The binder covered a largely basic surface of a YlxR domain-containing protein from Bacillota, formed mainly by arginine-bearing strands, neighboring loops and the N-terminal segment. All structures and binding outcomes described here came from prediction, and none was measured.

Target sequence: MKNFPKETRTCIACKSKKDKNDCIRIAKLNNGEIYVDEESKLGGRGVYICQENTCIKKVISKNLLNKSFKINVKKDIYDHISERIQ

Starting binder, a 94-residue minibinder: SILKRRLFRENTERLREFLIAAGLSSSEAEELFSHFVTVFRGVLRGGDADSQYNYFSRQASNIVSDSEIRFYILDQVMDMLFSAADILEEEEEQ

Computed backbone of the complex, before any changes:
Amino acid sequence: MKNFPKETRTCIACKSKKDKNDCIRIAKLNNGEIYVDEESKLGGRGVYICQENTCIKKVISKNLLNKSFKINVKKDIYDHISERIQ
Amino acid sequence: SILKRRLFRENTERLREFLIAAGLSSSEAEELFSHFVTVFRGVLRGGDADSQYNYFSRQASNIVSDSEIRFYILDQVMDMLFSAADILEEEEEQ
């Protein structure tokens, strides 16, 4: 492998394409468990959030992970994401 | 619609580049590309993105044996299918 295309992902908050490496990946695994996937290797269904404070706050205030995964996402996950606000 | 045609063109062109750059053979890339076109059109017609992704994932498991390459492809395709569905849903809400 020589030249990788730049990997972009769509932020679920702002709907803009962002560099994957600048995003937070949240993974929902086959067993229904949800994790912040810090190394992008857990597999499962991933959603991405760019690390802009406004996007992180929007995800939390509007429960956007609940919509994306179609389940109630535990507060622990939202609390973990909130630690990225700076 | 203009939005749907733009989404289709951008995502199919992008995926083809990604499949080749990820080290797939031309035959593997073309086979996966064909399946992507099928599922992406399904999403554009209002089909369920989860069902379309699951179909694509099954095909990818049959075509790509390297689990790391397969994950890179599936994670990209997941983003493409679900973001297109979200964009179309937001367009309807306008």

In the starting model, the binder's fourth helix supplied most of the interface. Its Asp75, Asp79 and Asp86 met basic and polar target side chains, while its Phe71, Met78 and Phe82 lay over target Arg25 and the stretch from Gly43 to Gly46. The binder's first helix faced the target's N-terminal segment, and binder Asp48 and Asp50 paired with target Lys70. Each variant was built on and compared with the best design up to that point, termed the parent.

Ser83Val, in the binder's fourth helix, was predicted to impair binding. Valine rested against target Thr10 as serine had, so the local contact did not explain the result. Elsewhere, binder Asp50 lost its salt bridge to target Lys70 and binder Phe71 left target Arg25, although salt bridges formed to target Lys2 and Lys20. The starting design remained the parent.

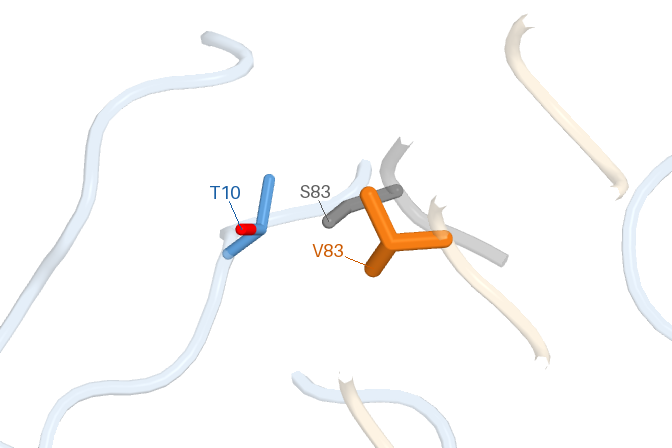
Ser83Val beside target Thr10, with the old side chain in gray, the new one in orange and the target in blue. Throughout, dashed lines are the polar contacts of just the one model drawn; some don't hold up in repeat predictions, and the text doesn't count them.

Phe18Ala, in the first helix, was predicted to improve binding. The phenylalanine had lain against target Pro5 and Glu7, whereas alanine made no lasting contact. Binder Arg14 moved its hydrogen bond from the backbone of target Lys6 to that of Thr8, nearing the like charge of target Arg9, and binder Asp66 paired with target Lys2. Removing the ring may have let the target's N-terminal segment settle more comfortably. This variant became the parent.

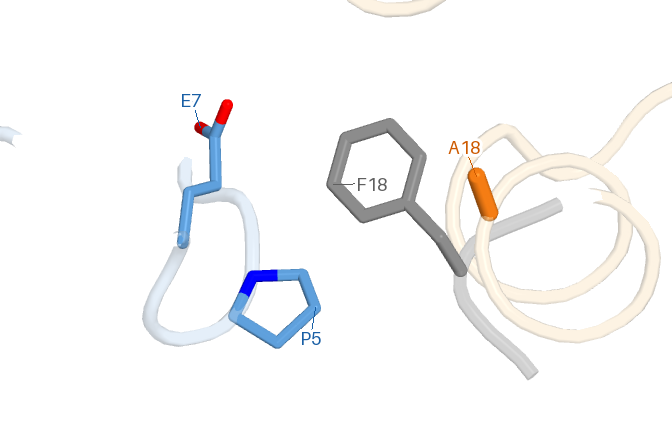
Phe18Ala with target Pro5 and Glu7.

Tyr72Arg, in the fourth helix, was computed to be strongly unfavorable. Tyrosine had packed against target Phe4 and Glu7. Arginine kept only the Phe4 contact and brought its positive charge near target Lys20, while binder Glu68 lost its hydrogen bond to the backbone of target Lys2. A flexible, charged chain probably supported the N-terminal segment less well than a flat ring did.

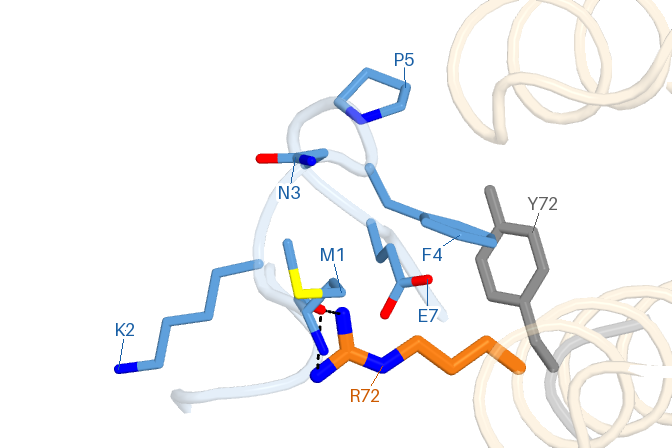
Tyr72Arg with the target's N-terminal residues, including Phe4, Pro5 and Glu7.

The double replacement Asp75Ala/Glu90Pro, both in the fourth helix, underperformed the parent in silico. Binder Asp75 had formed salt bridges with target Arg9 and Arg25 and a hydrogen bond with target Tyr48, whereas alanine merely grazed Arg9. The salt bridges of binder Asp48 and Asp50 also disappeared. Position 90 made only marginal contact in either form. Loss of the well-paired carboxylate was a plausible cause, but proline can disturb a helix, and the two effects were not separated.

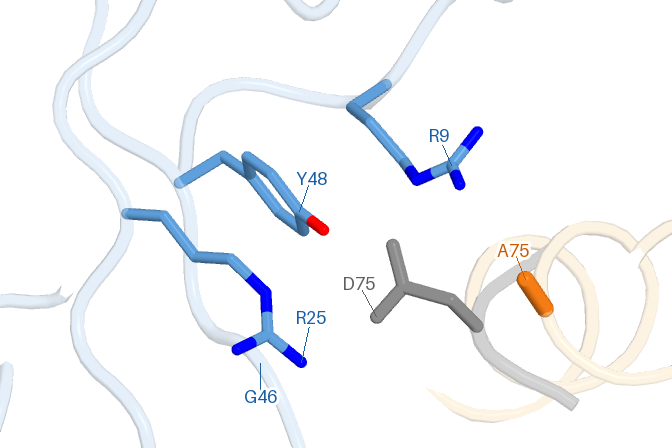
Asp75Ala with target Arg9, Arg25, Gly46 and Tyr48.

Gln76Leu, in the same helix, was expected to hurt binding. Glutamine had only brushed target Glu7 and Arg9, and leucine packed against Arg9 with no changes elsewhere. The closer contact brought no benefit, perhaps because a nonpolar side chain suited these charged neighbors less well than an amide that could remain hydrated.

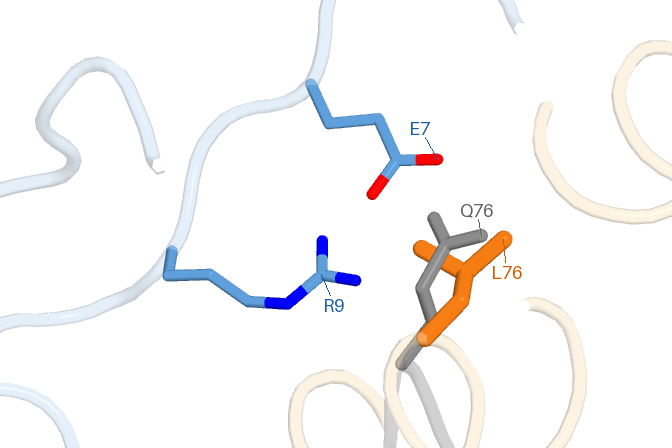
Gln76Leu beside target Glu7 and Arg9.

Combined as Tyr72Arg/Gln76Leu, these two replacements were predicted to be harmful. Binder Arg72 touched target Phe4 and this time formed a salt bridge with target Glu7, while binder Leu76 again leaned on target Arg9. Binder Asp66 and Glu68 lost their hold on target Lys2. The setback was smaller than with Tyr72Arg alone, possibly owing to new packing of binder Ala18 and Ala21 against target Phe4.

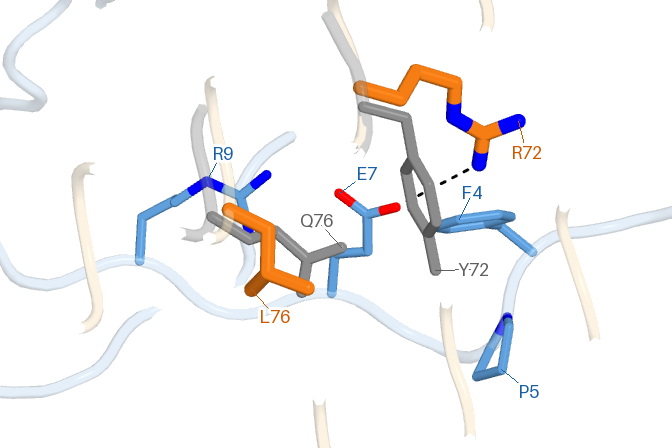
Tyr72Arg/Gln76Leu with target Phe4, Pro5, Glu7 and Arg9.

Tyr72Arg/Ser83Val underperformed by a wide margin in silico. Binder Arg72 paired with target Glu7 but no longer lay against target Phe4, and binder Val83 kept the contact with target Thr10. Salt bridges to target Lys2 and Lys70 were lost. The result resembled that of Tyr72Arg alone, suggesting that this replacement accounted for much of it. The parent still carried only Phe18Ala.

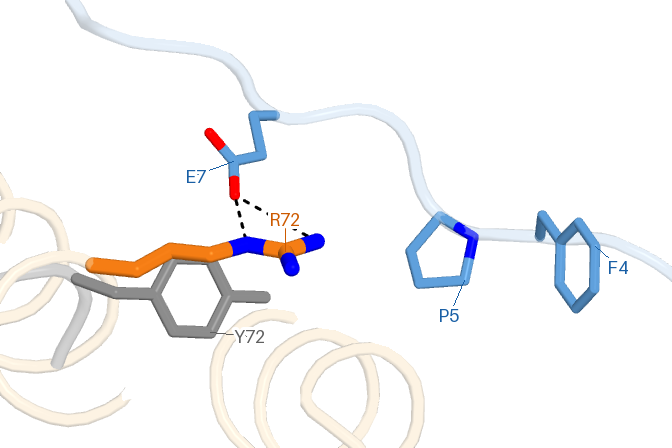
Tyr72Arg with target Phe4, Pro5 and Glu7.

Ser51Pro/Ser83Val was computed to be favorable. Position 51, in the binder's third helix, had no persistent contact with the target as serine or proline, and position 83 stayed against target Thr10. The contacts offered no explanation, since the other changes were losses: binder Met78 left target Arg45, and binder Asp79 gave up a hydrogen bond to Thr10. Proline may have stiffened the start of its helix, but it was never tested alone, and valine alone had been tested only on a different parent. Both replacements were carried forward.

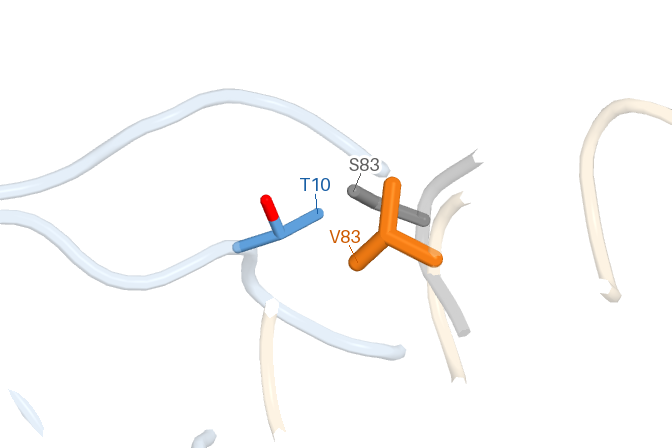
Ser83Val next to target Thr10.

The reversion Ala18Phe was predicted to impair binding severely. The restored ring contacted target Pro5, but binder Glu68 lost its packing and backbone hydrogen bond with target Lys2, and binder Phe71 separated from target Arg25. Together with the earlier result at this position, this suggested that bulk here interfered with more useful contacts elsewhere. Alanine was retained.

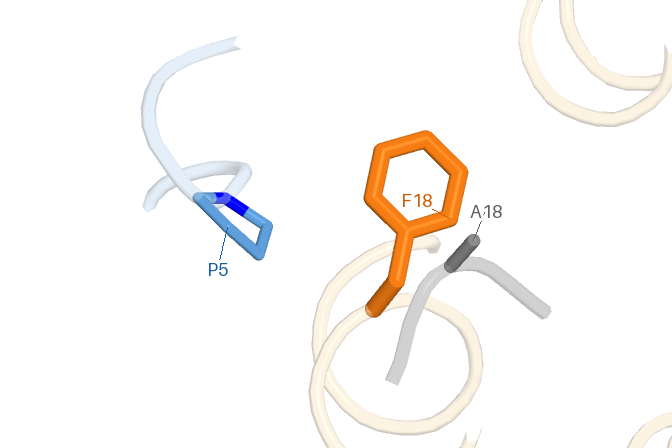
Ala18Phe beside target Pro5.

On the parent now carrying Pro51 and Val83, Tyr72Arg was expected to hurt binding greatly. Arginine lay against target Phe4 and exchanged tyrosine's packing on target Glu7 for a salt bridge. The hydrogen bond from binder Glu68 to the backbone of target Lys2 was again lost. The new charge pair apparently could not make up for the aromatic ring.

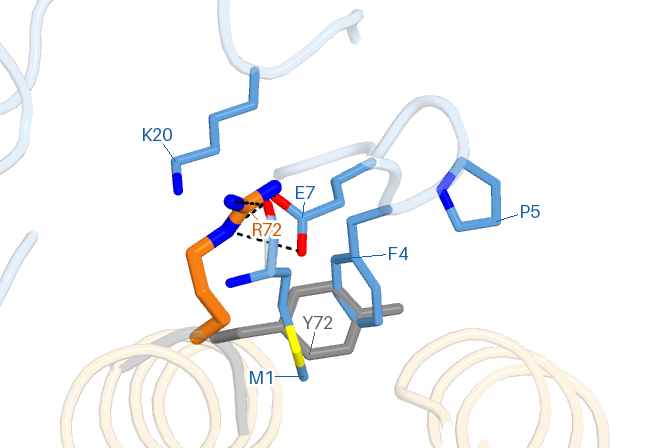
Tyr72Arg with target Met1, Phe4, Pro5, Glu7 and Lys20.

Met78Ser, in the fourth helix, outperformed the parent in silico. Methionine had sat against target Gly46, whereas serine only skimmed target Arg45 and Gly46, and no new contact accounted for the gain. Because glycine leaves the target backbone exposed, a small polar side chain may have been easier to accommodate there than a long, flexible one. The variant became the parent.

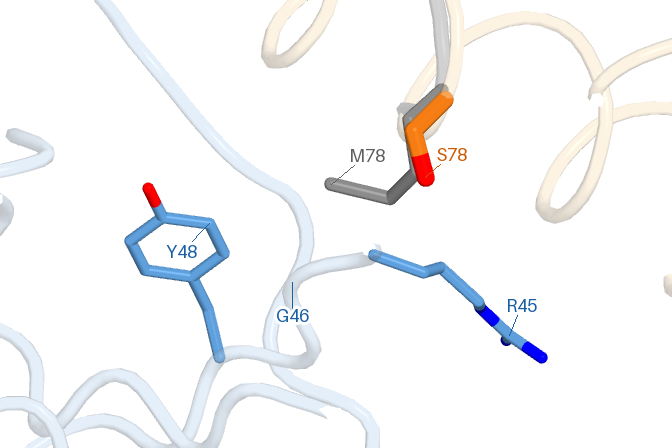
Met78Ser with target Arg45, Gly46 and Tyr48.

Val83Asn was predicted to be harmful. Valine's packing against target Thr10 dwindled to a glancing contact, and binder Glu68 lost touch with target Met1. Asparagine may have fitted the threonine less well, although polarity alone was an unlikely reason, since serine had fared better than valine in the starting design.

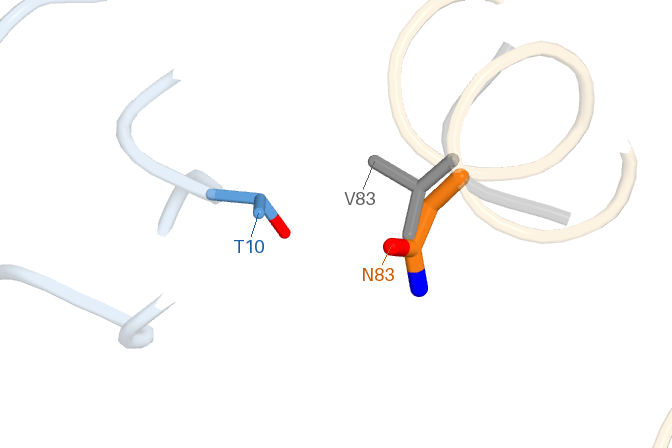
Val83Asn beside target Thr10.

Gln76Trp was computed to be unfavorable. The indole spread across target Glu7, Thr8 and Arg9, where glutamine had made little contact, and binder Asp75 gained a salt bridge to target Lys20. As with leucine, covering this polar stretch with a hydrophobic group may have cost more in lost hydration than the packing returned.

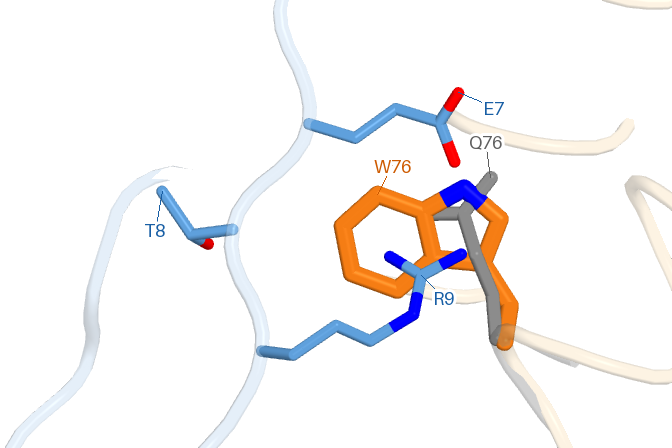
Gln76Trp with target Glu7, Thr8 and Arg9.

Asp50Gln, in the third helix, was predicted to impair binding. Aspartate had formed a salt bridge with target Lys70, whereas the neutral glutamine only lightly touched target Arg45. Contact between binder Glu68 and target Met1 was also lost. The negative charge therefore appeared useful even away from the main binding helix.

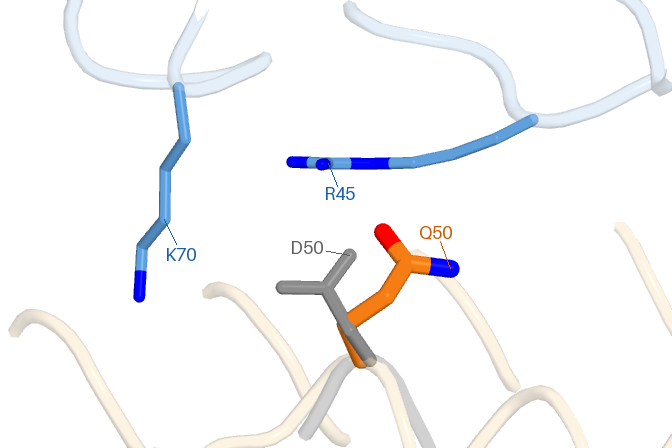
Asp50Gln with target Arg45 and Lys70.

Tyr72Gln markedly underperformed the parent in silico. Glutamine kept the contact with target Phe4 but not that with Glu7, and binder Glu68 lost both its packing and its hydrogen bond at target Lys2. Since glutamine is neutral, the earlier results with arginine probably reflected loss of the tyrosine more than the added positive charge.

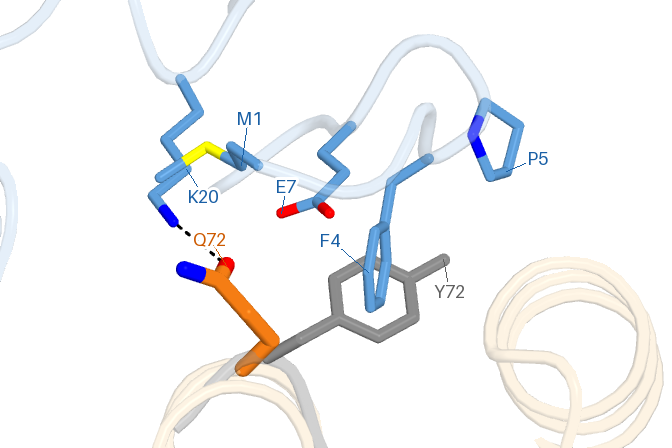
Tyr72Gln with target Met1, Phe4, Pro5, Glu7 and Lys20.

Tyr72Arg, made on the parent containing Ser78, was computed to be highly unfavorable. Arginine again touched target Phe4 and paired with target Glu7, and binder Gln76 gained a hydrogen bond to target Arg9. Binder Glu68, however, lost its packing against target Met1 and its hydrogen bond to target Lys2, consistent with tyrosine helping to position the target's N-terminus. The parent was kept.

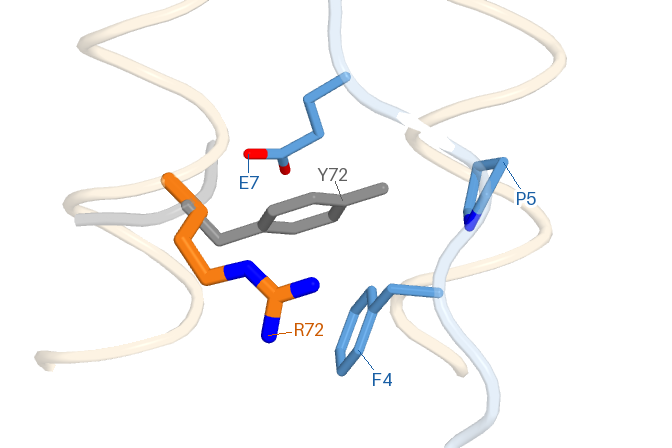
Tyr72Arg beside target Phe4, Pro5 and Glu7.

The best design overall carried Phe18Ala/Ser51Pro/Met78Ser/Ser83Val. It far outperformed the starting design in silico, and its interface was predicted with confidence.

Final sequence: SILKRRLFRENTERLREALIAAGLSSSEAEELFSHFVTVFRGVLRGGDADPQYNYFSRQASNIVSDSEIRFYILDQVSDMLFVAADILEEEEEQ

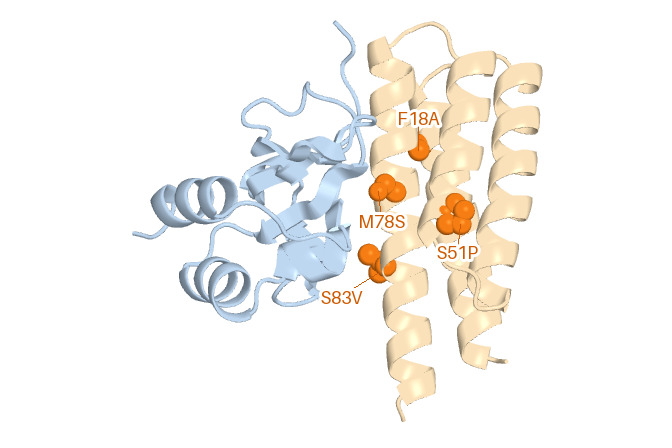
The whole final complex, with the target in pale blue, the binder in pale orange and the side chains that differ from the start as orange spheres.

Taken together, the predictions favored a binder that laid an acidic helix across the target's basic strands. Binder Asp75 engaged target Arg9, Arg25 and Tyr48, binder Asp79 bonded to the backbone of target Thr10, and binder Asp86 paired with target Lys15. Outside that helix, binder Asp48 and Asp50 held target Lys70. Of these carboxylates, only Asp50 was tested in isolation. The clearest preference was for tyrosine at binder position 72, against target Phe4 and Glu7, with nearby binder Glu68 holding the target's N-terminus. Binder Phe71 and Phe82 covered target Arg25 and Arg45, respectively, but were never varied.

Elsewhere on the binder, the predictions favored small side chains at positions 18 and 78 and polar glutamine at 76. Valine at 83 was preferred to asparagine, but it improved on serine only when introduced with Pro51. The changes to avoid were exchanging Tyr72 for a flexible polar or charged residue, removing paired carboxylates, and placing hydrophobic bulk at position 18 or 76, where added contact came with weaker predicted binding.